Client: My target is a bacterial coil-containing protein: MPHTLKEQEISMLRAEIEMLINERQGLLKTTGAAAVFIANLDSDALPEGTYEAAEMLSNCLNDLPEETLRDALEKVKAELAAGE

My starting design is a 94-residue minibinder: SVRDEIRDLIRDLIRVLRRFLGDKMRGVVEELRDLKDEEDPEEMARRFSPIALAAYMLGQYLGGPFDPRDDEHLEIFFEVRRYSNRIASAIRRL

Structure prediction before any mutation:
């Protein structure tokens, strides 16, 4: 049984950090997959109605800090290696 | 000037691309040279895409699509992206 408010607060903050770390991993995977998709995209083969979304995604990816995009691509690399 | 900065950055990007591609990059180099003469800043920004350029360069150099499992692909992708993003940032300041 926690005997101080600080012990309870630390426990709750640790749980919140763990949740945020898990959410970040999912977003990194999505981002890395999107980066590989856009990097290999043949714009002449895009279905009608998808051009604006592809352009928005490309612009978002181009604005990412390099370290964030590298983390995302390393996540995809790890996932692909595990499936081999 | 900002246009001189863009021209210098494009020259640096061409030097980087030539290091990896040699004579295989002629089409990309010609497009980059044509881009630097574009008078309309918004059209210049629309024509320039760092990710598309990096993907095109990898296709010419490696003979295949961008593969993040390959460390050489990652290094070339990010090197090209660094120069391309500096150019894109400079174009936005026109």
């Amino acid at each position: 049984m926690p005997h101080t408010l600080k012990e309870q607060e630390i426990s709750m903050l640790r749980a919140e950090i763990e949740m945020l770390i898990n959410e970040r991993q999912g977003l990194l995977k999505t981002t890395g997959a999107a980066a590989v998709f856009i990097a290999n995209l043949d714009s002449d083969a895009l279905p009608e109605g998808t051009y604006e979304a592809a352009e928005m995604l490309s612009n978002c990816l181009n604005d990412l800090p390099e370290e964030t995009l590298r983390d995302a691509l390393e996540k995809v690399k790890a996932e692909l290696a595990a499936g081999e | 000037s900002v246009r001189d900065e863009i021209r210098d950055l494009i020259r640096d990007l061409i030097r980087v691309l030539r290091r990896f591609l040699g004579d295989k990059m002629r089409g990309v180099v010609e497009e980059l040279r044509d881009l630097k003469d574009e008078e309309d800043p918004e059209e210049m920004a629309r024509r320039f895409s760092p990710i598309a350029l990096a993907a095109y360069m990898l296709g010419q150099y490696l003979g295949g699509p961008f593969d993040p499992r390959d460390d050489e692909h990652l290094e070339i992708f990010f090197e090209v992206r660094r120069y391309s993003n500096r150019i894109a940032s400079a174009i936005r300041r026109l």

How does it sit?

Consultant: Its third and fourth helices and their connecting loop meet a mostly helical surface. Binder Phe66, Leu74, Phe77 and Phe78 gather around target Leu73, while binder Arg81 hydrogen-bonds to the target backbone. All structures and outcomes here are computed, with no experiment behind them. Replacements are always in the binder, and the partners they touch are the target's.

Client: Phe66 touches Ala39 and Leu73 and backbone-bonds to Asn40; Phe77 also touches Leu73. What's the likely effect of F66H with F77V?

Consultant: Likely a large loss in binding. No reliable pose emerges, perhaps because both replacements reduce hydrophobic cover.

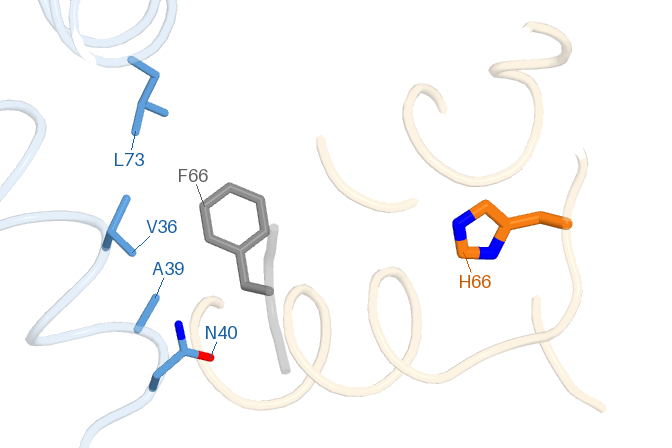
F66H overlaid on the earlier pose near target Ala39 and Leu73, with the old side chain gray, the new orange and target residues blue. Throughout, dashed lines are the polar contacts of just the one model drawn; the text counts only contacts that most of the models share.

Client: Loop Pro68 rests on Val36, and Phe78 on Glu66, Leu69, Arg70 and Leu73. How does P68S with F78L compare?

Consultant: Likely improved, making this variant the reference, the design to build on. Leu78 keeps Leu69, Arg70 and Leu73, while Ser68 only grazes the target. The pose shifts, bringing binder Ser49 to Asn59 and binder Leu53 to Ile38. That reseating may help, though neither replacement alone can be credited.

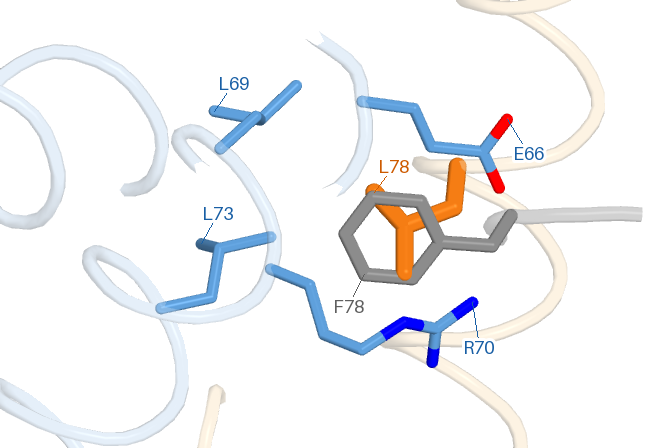
F78L beside target Glu66, Leu69, Arg70 and Leu73.

Client: Third-helix Leu53 contacts Ile38, Ala54, Glu55 and Ser58, loop Arg69 pairs with Glu84, and Leu78 sits as described. Do L53E, R69K and L78F improve, impair or maintain binding?

Consultant: They likely impair it severely, leaving no convincing pose. Phenylalanine docks in the starting design and lysine keeps the charge, so I suspect Glu53, an acid in a partly hydrophobic site beside target Glu55.

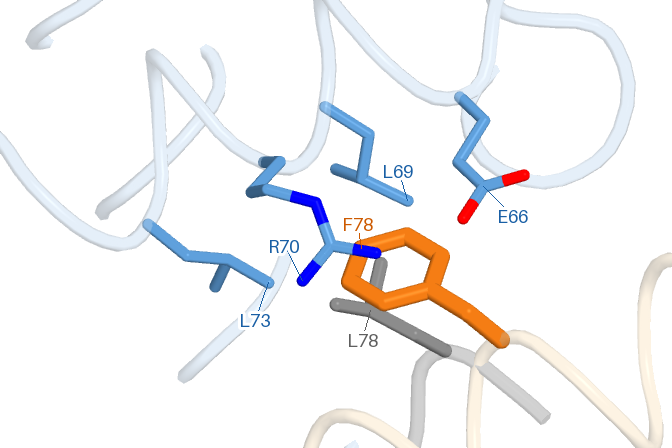
L78F beside target Leu69, Arg70 and Leu73.

Client: Is L78D alone, at that contact with Leu69, Arg70 and Leu73, worse than the reference?

Consultant: Yes, predicted to be far worse, without a dependable pose. Burying a charge against two leucines is probably costly.

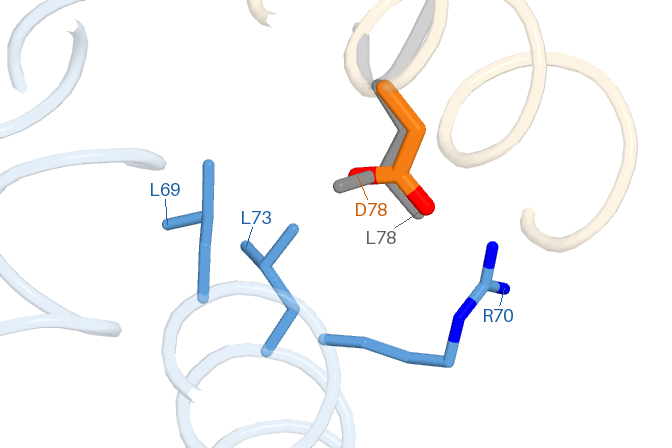
L78D overlaid on the earlier pose near target Leu69 and Leu73.

Client: Phe66 now covers Val36 and Ala39, Leu74 meets Leu73, and fourth-helix Ala88 brushes Asn62. What do F66T, L74M and A88S do?

Consultant: They sharply impair predicted binding. Thr66 touches Val36, Leu73 and Lys77, Met74 touches Leu73 and Glu74, and Ser88 has no steady partner. Binder Arg69 loses its salt bridge and binder Leu78 leaves Leu73, suggesting an unfavorable rearrangement.

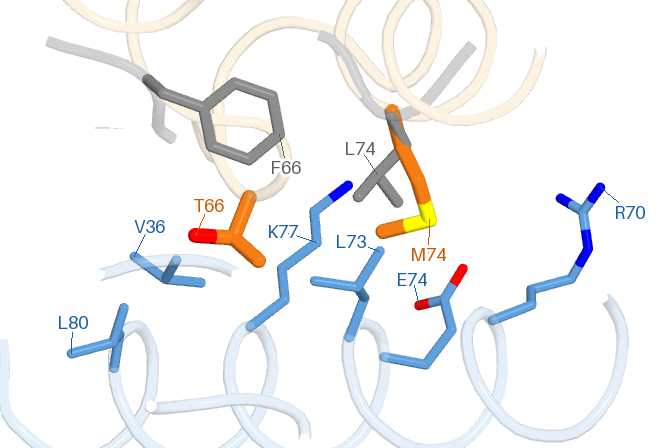
F66T and L74M near target Val36 and Leu73, with the old binder overlaid on the new pose.

Client: In the fourth helix, Asp71 pairs with Lys77, and Arg81 bonds to the backbone of Leu61, Asn62 and Leu64. Does D71Q with R81E raise, lower or preserve binding?

Consultant: It lowers expected binding greatly, and the placement becomes uncertain. Glutamate cannot donate hydrogen bonds to backbone carbonyls, a plausible cause.

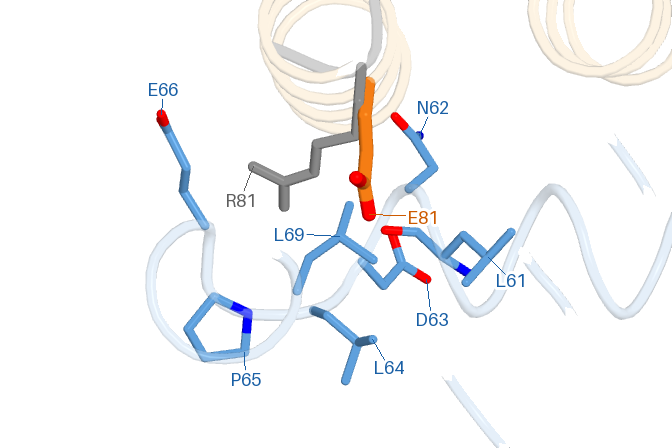
R81E overlaid on the earlier pose near target Leu61, Asn62 and Leu64.

Client: Loop Met57 lies against Leu41 and Ser43. What's the likely effect of M57R?

Consultant: Likely a large loss, with no trustworthy pose. The site seems to suit a flexible nonpolar chain better than a charged one.

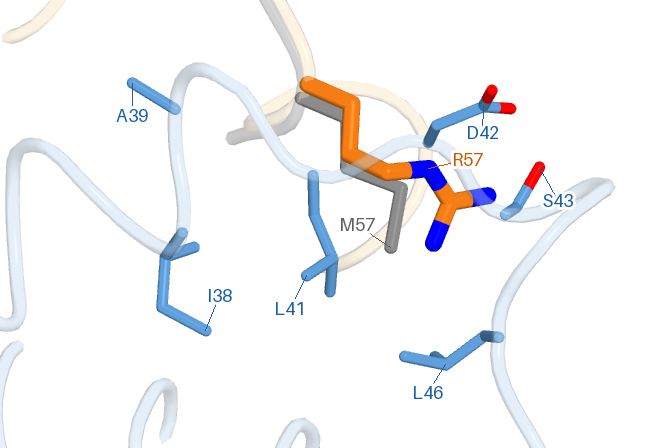
M57R beside target Leu41 and Ser43.

Client: Third-helix Ser49 hydrogen-bonds to Glu55 and Asn59, and loop Pro65 skims Asn40. What should I expect from S49R and P65Y, plus M57Y at the Leu41 contact?

Consultant: Binding is likely much impaired relative to the reference. No clear pose forms; three larger side chains may crowd the interface.

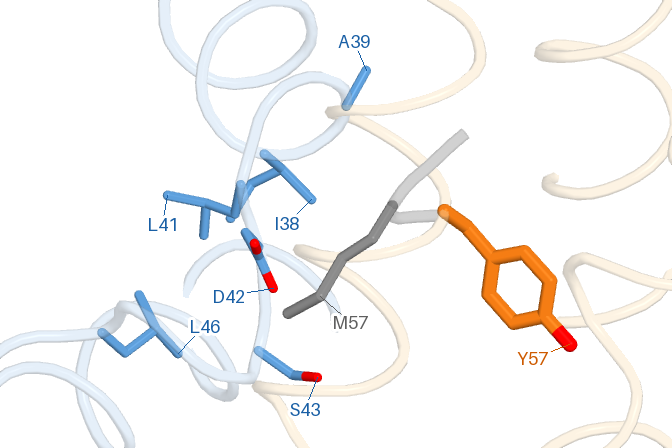
M57Y overlaid on the earlier pose near target Leu41 and Ser43.

Client: Third-helix Tyr56 touches Ile38 and Ser58, Met57 touches Leu41, and Leu74 touches Leu73. How would you estimate Y56V, M57W and L74Y?

Consultant: They likely impair binding badly. Without a credible pose, the contacts cannot say which replacement is responsible.

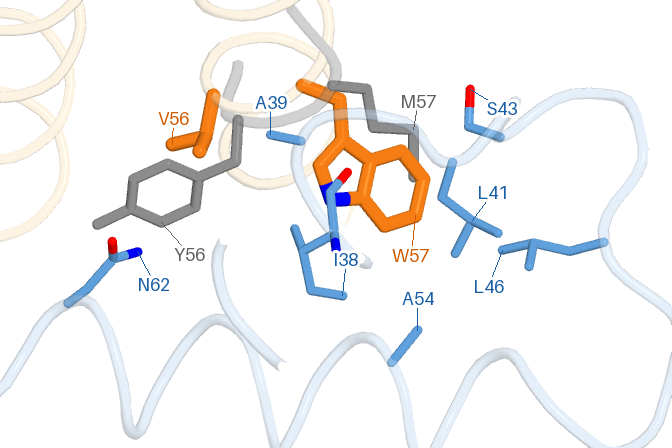
M57W and Y56V near target Ile38, Leu41 and Ser43.

Client: Asp71 has its Lys77 salt bridge, and Ala88 hardly reaches Asn62. Is the D71A, A88R variant worse?

Consultant: No, they're predicted to be comparable, so the reference stays. Ala71 loses the bridge, while Arg88 pairs with Asp63 and hydrogen-bonds to Asn59. Binder Leu78 also slips off Leu73. Gains and losses may cancel.

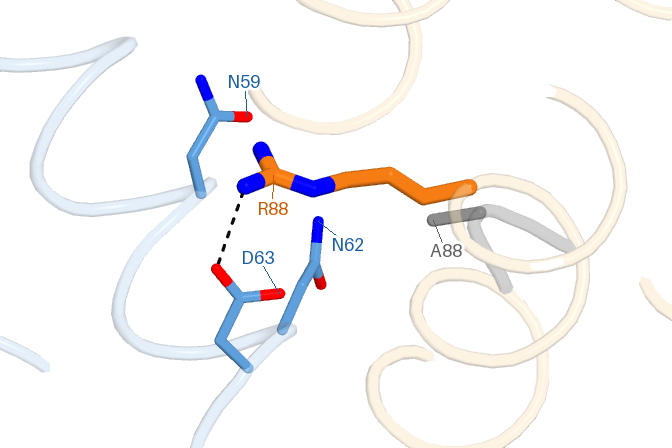
A88R beside target Asn59, Asn62 and Asp63.

Client: In the loop, Leu58 bonds backbone to backbone with Ala39, and Gln60 touches Asp42. Phe77 now covers Ala35, Ala39 and Leu69. What do L58A, Q60M and F77Y do?

Consultant: They greatly impair modelled binding, with no settled pose. Alanine can still make a backbone bond, so altered loop shape or tyrosine's hydroxyl in a nonpolar patch may be responsible.

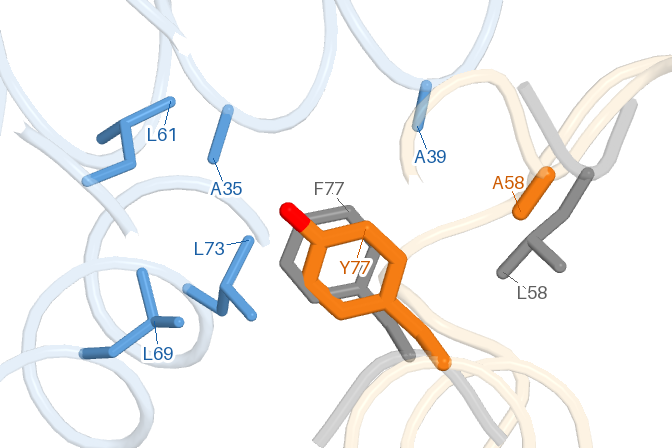
F77Y and L58A near target Ala35, Ala39 and Leu69.

Client: Leu74 leans on Leu73. Does L74V raise, lower or preserve binding?

Consultant: It raises predicted binding and becomes the reference. Val74 only grazes Leu73, but binder Glu75 gains a salt bridge to Arg70, and binder Arg81 reaches Glu66. The smaller side chain may let the helix settle better.

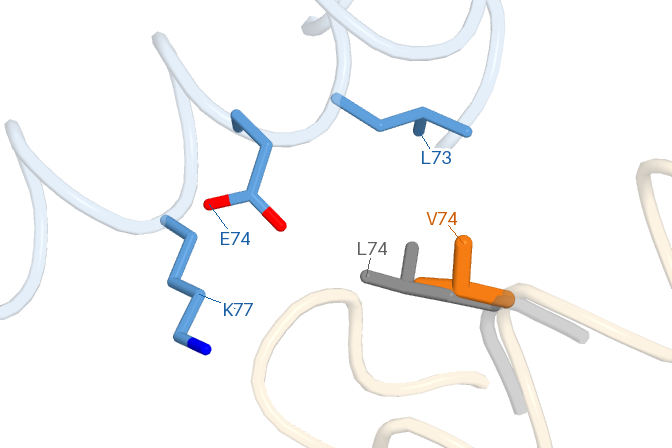
L74V beside target Leu73, Glu74 and Lys77.

Client: Pro65 only skims Asn40. What's the likely effect of P65N?

Consultant: Likely a large loss. Asn65 gains a backbone hydrogen bond to Asn40, but binder Pro50, Gln60 and Arg81 each lose a contact. Proline's rigidity may be holding the loop in shape.

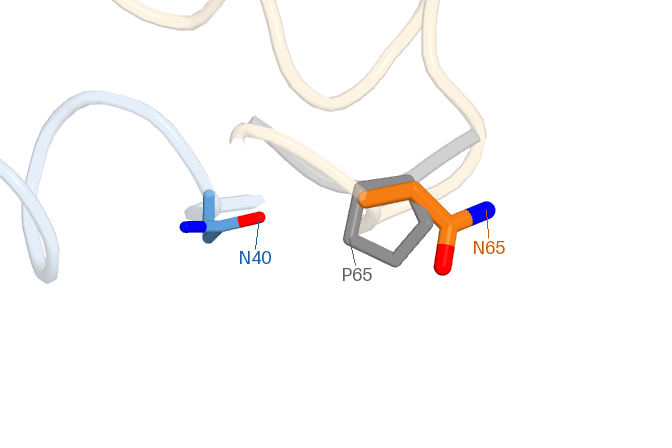
P65N beside target Asn40.

Client: Met57 touches Leu41 and Ser43; fourth-helix Arg82 pairs with Glu66, near the like-charged Arg70. How does M57W with R82N compare?

Consultant: Likely much impaired relative to the reference. Trp57 keeps both partners, and Asn82 hydrogen-bonds to Glu66. The lost salt bridge or tryptophan's bulk could explain it.

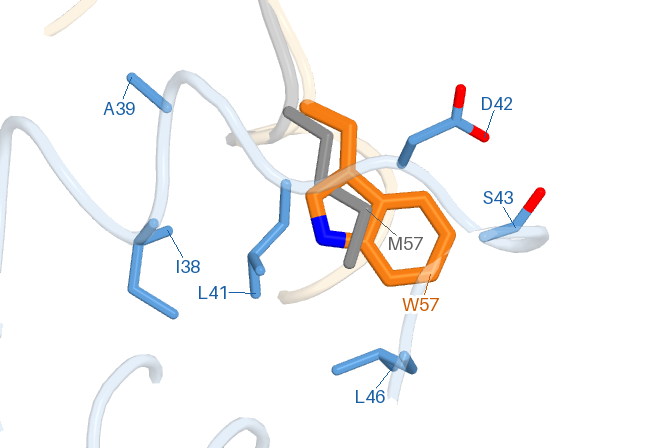
M57W beside target Leu41 and Ser43.

Client: Phe77 covers Ala35, Ala39 and Leu69, and Arg82 pairs with Glu66. Does F77Y with R82L improve, impair or maintain binding?

Consultant: It likely impairs it heavily. Tyr77 keeps those partners and adds Leu73, Leu82 scarcely reaches Glu66, and binder Tyr56 leaves Ile38. The missing salt bridge is again a suspect, as is the added hydroxyl.

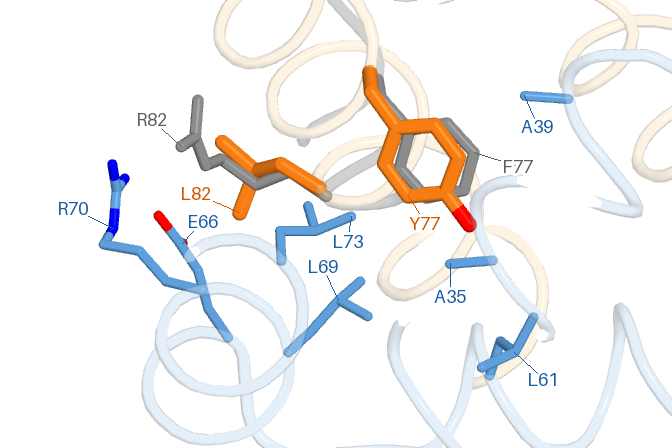
F77Y and R82L near target Ala35, Glu66 and Leu69.

Client: Third-helix Pro50 touches Glu55, Ser68 grazes Val36 and Leu80 among others, and Arg81 bonds to the backbone of Asn62 and Leu64. Is the P50R, S68P, R81H variant worse?

Consultant: No, it's predicted to be better and becomes the reference. Arg50 only brushes Tyr51 and Glu55, Pro68 rests on Val36 and Leu80, and His81 bonds to the backbone of Leu61, Asn62 and Leu64. A firmer loop and a compact donor may outweigh the loss of binder Glu75's salt bridge and some binder Tyr56 packing, though the contributions cannot be separated.

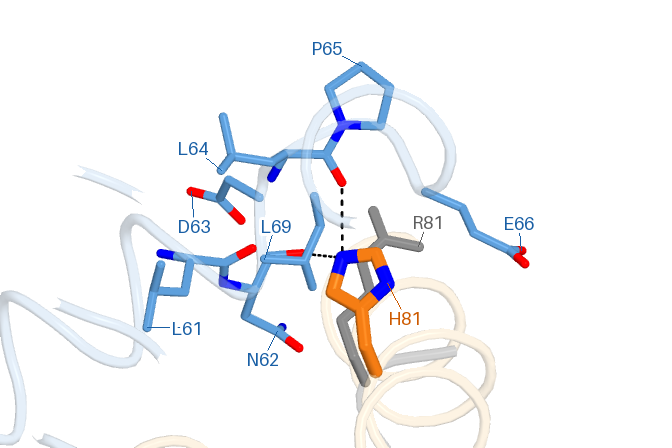
R81H beside target Leu61, Asn62 and Leu64.

Client: Which design ranks best overall?

Consultant: That one, predicted to bind far better than the start. It carries P50R, L74V, F78L and R81H, with Pro68 restored: SVRDEIRDLIRDLIRVLRRFLGDKMRGVVEELRDLKDEEDPEEMARRFSRIALAAYMLGQYLGGPFDPRDDEHVEIFLEVHRYSNRIASAIRRL

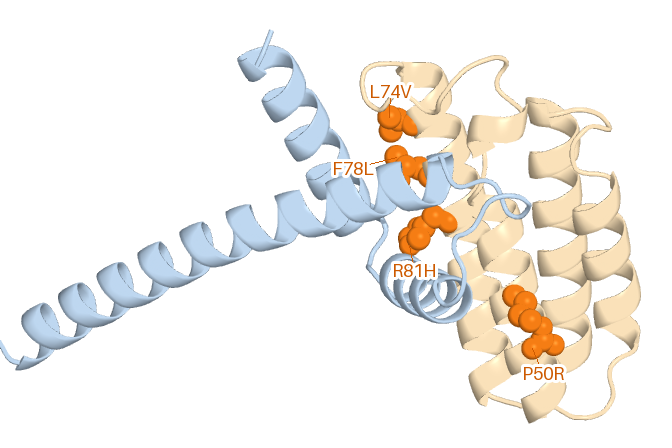
The final complex, target pale blue and binder pale orange, with side chains that differ from the start as orange spheres.

Client: So what does this target want from a binder?

Consultant: The predictions favor a hydrophobic center, with binder Phe66, Phe77 and Leu78 covering target Val36, Ala39, Leu69 and Leu73, and binder Leu53 and Met57 against target Ile38 and Leu41. Valine is preferred to leucine at binder position 74. They favor loop prolines at binder 65 and 68, and a hydrogen-bond donor at 81 facing the target backbone. Around the edge, binder Ser49 bonds to Glu55 and Asn59, while binder Arg69, Asp71, Arg82 and Arg92 pair with target Glu84, Lys77, Glu66 and Asp63.

They most clearly disfavor aspartate at binder 78, arginine at 57 and asparagine at 65. Combined replacements also caution, less conclusively, against acids at 53 or 81, aromatics at 57, and giving up Phe66, Phe77 or Arg82.